Substitutions in a nanobody against a SUF system protein

The target is the FeS assembly SUF system protein: MGDISEDQIMEQLEEVVDPEFDINIVDLGLIYEVTVEGNKVDILMTLTTRGCPFHGIFRDIINEELNKLDGVEEIDIELTFDPHWDPEMMSDEARREFGNIPGRSAF

The starting nanobody, numbered sequentially along its chain: QVQLQESGGGLVQAGGSLRLSCAASGSVSRILAMGWYRQAPGKQRELVAAIIVKHRTEYANSVKGRFTISRDNAANTVYLQMNSLKPEDTAVYYCNVRRHLGGGYSEDYWGQGTQVTVSS

All structures and outcomes here are computed predictions, not measurements.

What is the predicted binding consequence of leucine in place of the binder's Ile31?

Prediction: None. This CDR1 isoleucine only grazes target Glu33, and leucine makes no lasting contact, so little seems at stake. The starting design remains the running best.

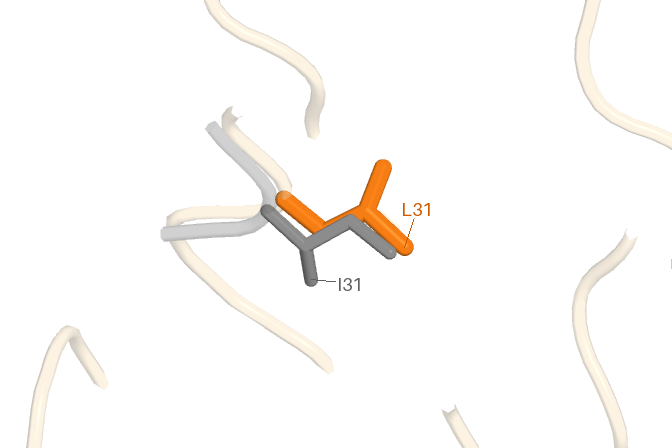
Leucine in place of Ile31, old side chain gray and new orange, with no target residue (blue in other close-ups) near enough to draw. Only one of the repeated predictions is pictured each time, with dashes for its possible hydrogen bonds; a bond that most other predictions lack is treated as absent in the text.

With tryptophan in place of Ile31, proline in place of Arg56 and methionine in place of Gly104, is the nanobody expected to bind less or more avidly?

Prediction: Less avidly. The variant cannot be placed reliably on the target. Arg56 in CDR2 had rested against target Asp86, Glu88 and Met89, forming a salt bridge with Asp86. Proline cannot supply that charge, though any of the three substitutions could be responsible.

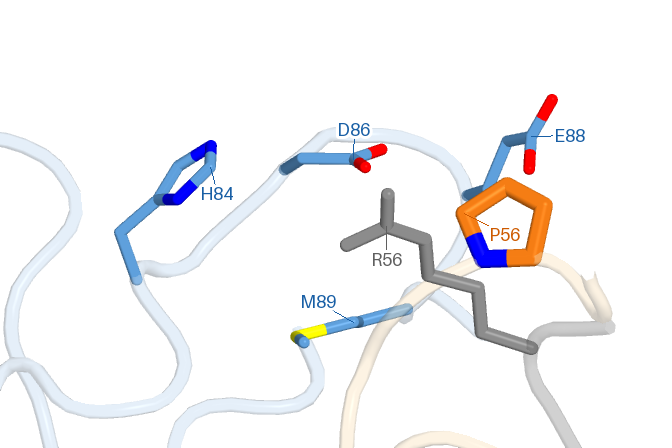
Proline in place of Arg56, overlaid on the earlier pose near target Asp86, Glu88 and Met89.

Would you predict that aspartate in place of Gly104 makes a better or a worse binder?

Prediction: A better binder. This CDR3 glycine had no stable contact. Aspartate forms a salt bridge with target Arg50, lies against target Phe81 and hydrogen-bonds to its backbone, so the acid probably anchors the loop. Binder Arg30 also gains a salt bridge with target Glu33, and binder Gly103 a backbone hydrogen bond to target Thr80. Asp104 is carried forward.

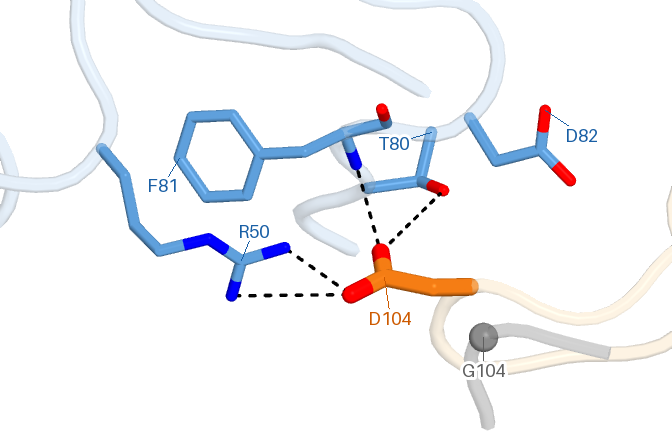
Aspartate in place of Gly104, with target Arg50, Thr80, Phe81 and Asp82.

True or false: with threonine in place of Ala33, arginine in place of Lys54 and lysine in place of Arg56, predicted binding falls below the running best?

Prediction: False; it binds better now. Binder position 33 still has no steady partner, and position 54 still just brushes target Met10, Ile31 and Tyr32. Lys56 keeps the packing and the salt bridge to target Asp86, but lacks one that arginine had acquired with Glu88. These contacts do not explain the gain. All three substitutions are kept.

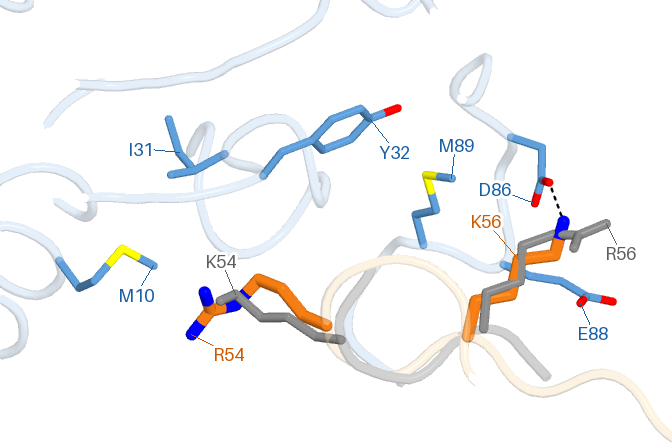
Lysine in place of Arg56 and arginine in place of Lys54, with target Tyr32, Asp86, Glu88 and Met89.

What happens to predicted binding with methionine in place of His100 and aspartate in place of Ser106?

Prediction: A large decline. No reliable binding arrangement emerges. In CDR3, His100 had packed against target Leu44 and Thr80 and hydrogen-bonded to Glu78, while Ser106 hydrogen-bonded to target Asp82. Methionine's side chain cannot donate such a bond, and aspartate may repel Asp82, so both are suspects.

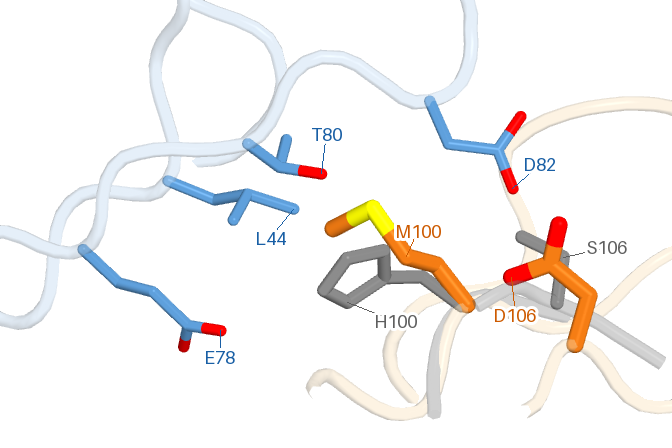
Methionine in place of His100 and aspartate in place of Ser106, overlaid on the earlier pose near target Glu78 and Asp82.

With serine in place of His100 and threonine in place of Tyr105, should we expect the nanobody to bind less or more avidly?

Prediction: Far less avidly. Its position on the target becomes uncertain. Tyr105 only skimmed target Asp82, and serine is probably too short to reproduce histidine's contacts, but the two effects are not separated.

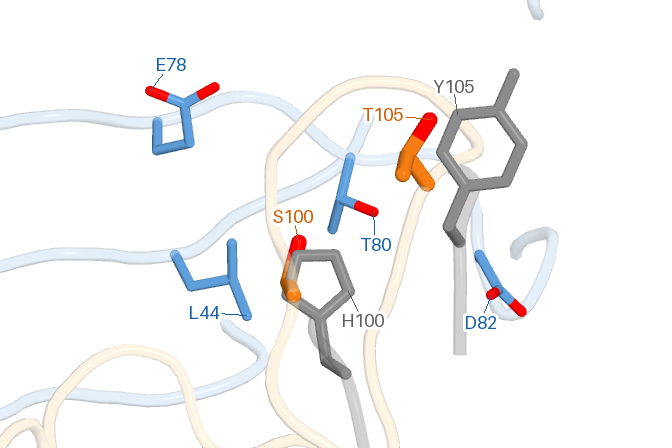
Serine in place of His100 and threonine in place of Tyr105, with target Leu44, Glu78, Thr80 and Asp82.

Do glycine in place of Arg30 and tyrosine in place of His100 make a better or a worse predicted binder?

Prediction: A much worse binder. There is no trustworthy complex to inspect. Arg30 in CDR1 had formed salt bridges with target Glu33 and Glu78 and leaned on Leu44. Glycine has no side chain for either job, although tyrosine could also contribute.

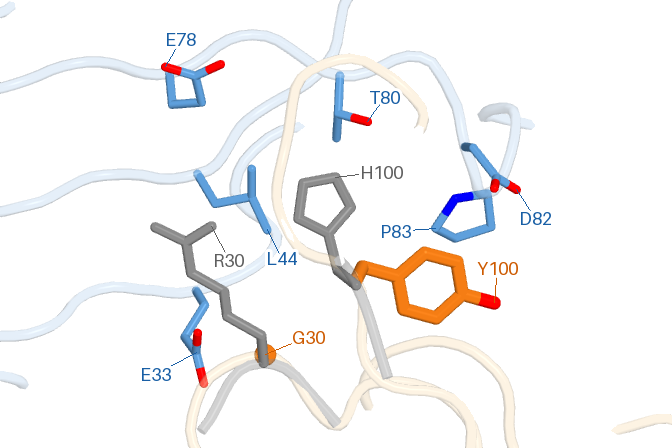
Glycine in place of Arg30 and tyrosine in place of His100, with target Glu33, Leu44, Glu78 and Thr80.

True or false: with only tyrosine in place of His100, the nanobody is expected to bind less well than the running best?

Prediction: False; it binds about as well. Tyrosine, another polar ring, preserves histidine's contacts and adds a hydrogen bond to target Thr80. Meanwhile binder Gly103 loses its bond to that threonine, and binder Asp104 its packing against target Phe81. This implicates Gly30 in the previous decline, at least alongside tyrosine. His100 stays.

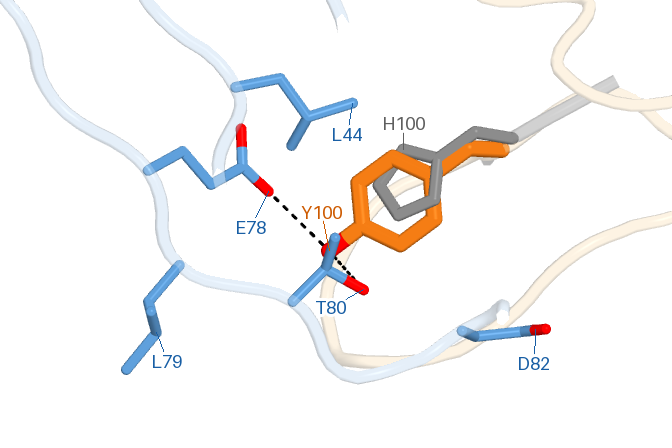
Tyrosine in place of His100, with target Leu44, Glu78 and Thr80.

What is the predicted effect of lysine in place of Arg30 and tryptophan in place of Tyr105?

Prediction: None. Lysine retains the backbone hydrogen bond to target Glu33 and the salt bridge with Glu78, giving up the Glu33 bridge and Leu44 packing. Tryptophan, like tyrosine, hardly reaches target Asp82. Neither is kept.

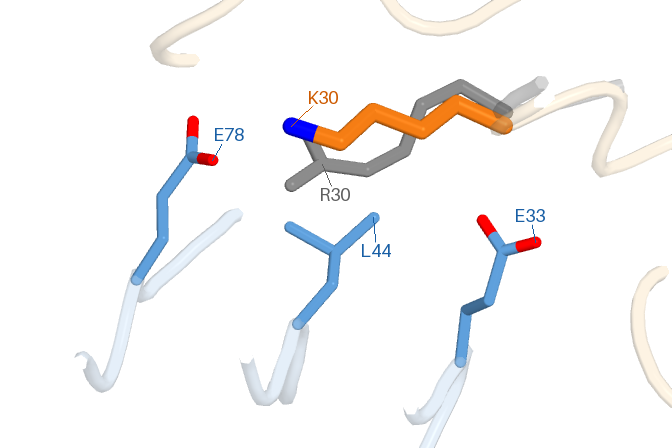
Lysine in place of Arg30, with target Glu33, Leu44 and Glu78.

With aspartate in place of Arg54, glycine in place of Asp104 and asparagine in place of Ser106, does the modelled nanobody bind less or more avidly?

Prediction: Much less avidly. No dependable pose is found. Glycine undoes the earlier gain at target Arg50 and Phe81. Asparagine may also disturb the bonds to target Asp82, and Asp54 brings negative charge toward an acidic target, so the blame may be shared.

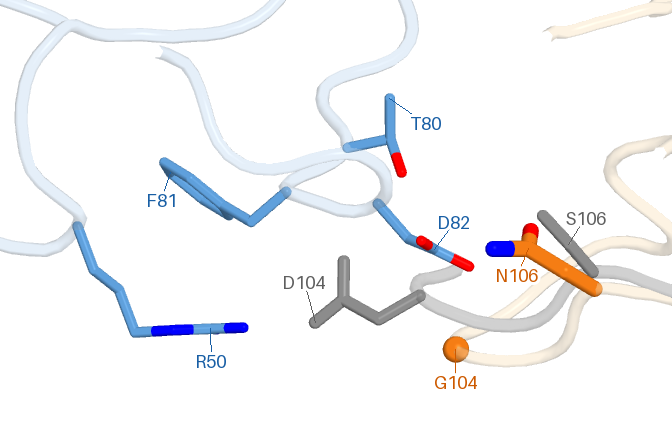
Glycine in place of Asp104 and asparagine in place of Ser106, overlaid on the earlier pose near target Arg50, Phe81 and Asp82.

Would you expect a better or a worse binder from arginine in place of Tyr105 and aspartate in place of Ser106?

Prediction: A far worse binder. Arg105 finds no steady partner, and Asp106 puts a negative charge beside target Asp82, where serine had hydrogen-bonded. Repulsion is plausible, though not isolated. Other contacts shift too: binder Arg30 trades its salt bridge with target Glu33 for one with Asp42, and binder Ile52 leaves target Pro83.

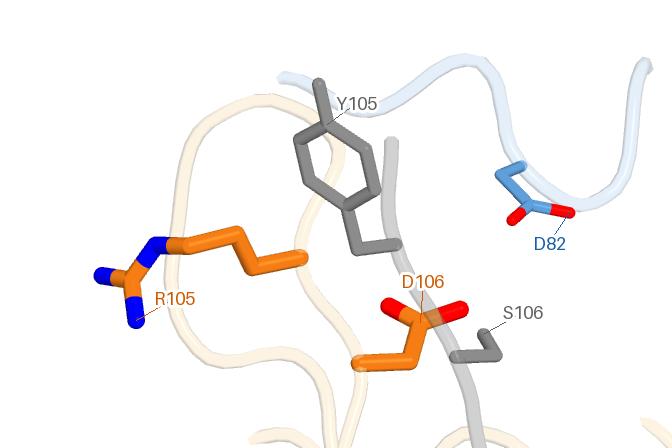
Aspartate in place of Ser106 and arginine in place of Tyr105, with target Asp82.

True or false: valine in place of Ile52, phenylalanine in place of Val53 and glutamine in place of His100 weaken predicted binding?

Prediction: True, it binds far less well. The variant has no convincing placement. Both CDR2 residues had rested on target Pro83, with Val53 also against target Tyr32. Valine may fall short, phenylalanine may crowd this patch, and glutamine lacks histidine's ring; their separate costs are unknown.

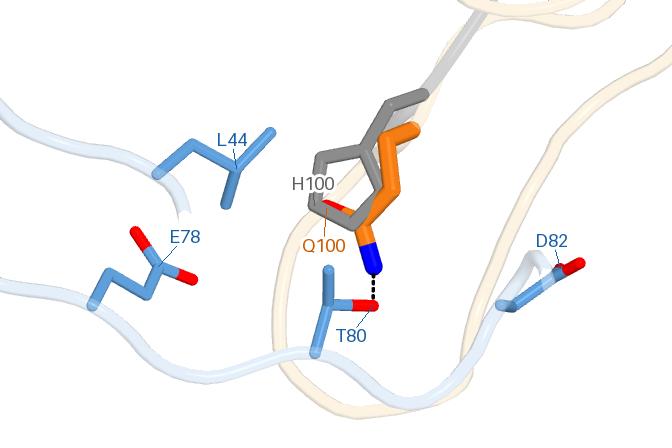
Glutamine in place of His100, with target Leu44, Glu78 and Thr80.

What verdict describes the predicted binding consequence of threonine in place of Val53?

Prediction: None. Threonine sits against target Tyr32 and Pro83 as valine did, suggesting that their shared small, branched shape suits the spot. Val53 stays.

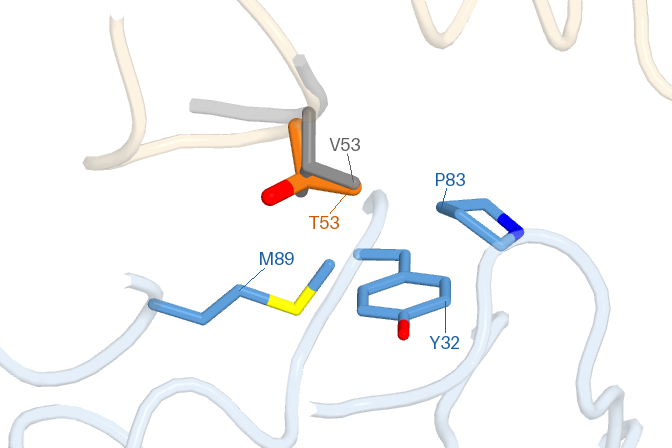
Threonine in place of Val53, with target Tyr32, Pro83 and Met89.

With aspartate in place of Arg30, methionine in place of Leu32 and isoleucine in place of Val53, is the nanobody predicted to bind less or more avidly?

Prediction: Far less avidly. How it would sit is unclear. Aspartate could repel target Glu33 and Glu78, arginine's former partners. The other substitutions may upset the fit of Leu32 against target Tyr32 and Leu44, and of Val53 against target Tyr32 and Pro83.

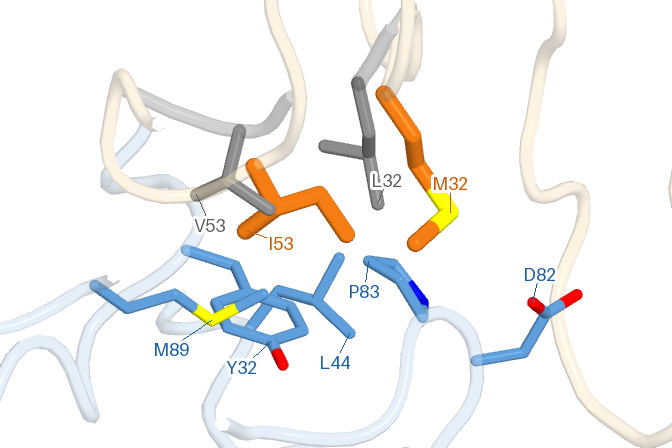
Methionine in place of Leu32 and isoleucine in place of Val53, overlaid on the earlier pose near target Tyr32, Leu44 and Pro83.

Does lysine in place of Arg30, by itself, make a better or a worse predicted binder?

Prediction: Neither; it stays comparable. The salt bridge to target Glu78 and backbone bond to Glu33 again survive, so arginine's second bridge and its packing against target Leu44 appear dispensable. Arg30 is retained.

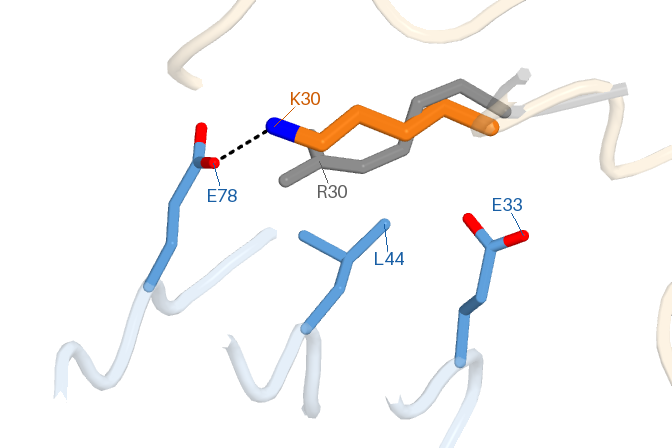
Lysine in place of Arg30, beside target Glu33, Leu44 and Glu78.

True or false: with glycine in place of His55 and serine in place of Gly102, predicted binding drops below the running best?

Prediction: False; it binds better now. His55 had hydrogen-bonded to the backbone of target Met89, whereas glycine merely grazes target Glu88. Position 102 still only brushes target Glu78. However, binder Arg54 now settles against target Gly29, Tyr32 and Met89. Glycine may let CDR2 adjust, but neither substitution is tested alone. Both are kept.

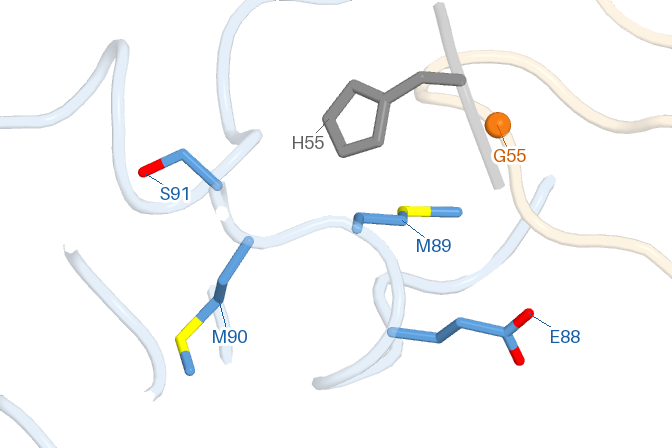
Glycine in place of His55, with target Glu88, Met89, Met90 and Ser91.

The overall best design carries Thr33, Arg54, Gly55, Lys56, Ser102 and Asp104: QVQLQESGGGLVQAGGSLRLSCAASGSVSRILTMGWYRQAPGKQRELVAAIIVRGKTEYANSVKGRFTISRDNAANTVYLQMNSLKPEDTAVYYCNVRRHLSGDYSEDYWGQGTQVTVSS

It is predicted to bind far better than the start, with moderate confidence in its interface.

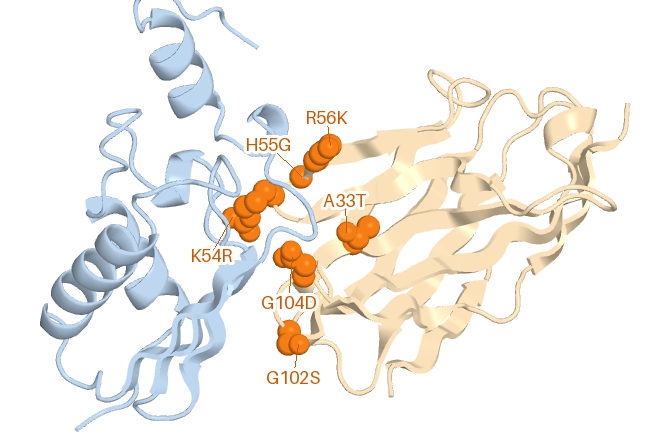
The final complex, target pale blue and binder pale orange, with side chains that differ from the start as orange spheres.

What does this target want from a binder? The predictions favor complementary charges: arginine or lysine at binder position 30 for target Glu78 and at 56 for target Asp86, and aspartate at 104 for target Arg50. Binder Arg98 pairs with target Asp82 but is never varied. They also favor histidine or tyrosine at 100, against target Leu44, Glu78 and Thr80, and serine at 106 for target Asp82. Binder Leu32, Ile52 and a small branched residue at 53 cover the patch around target Tyr32 and Pro83, while binder Arg54 and Gly55 have support only in combinations. Judging from combined substitutions, the predictions argue against acids at 30 or 106, glycine at 30, proline at 56, extra bulk at 53 and losing the ring at 100.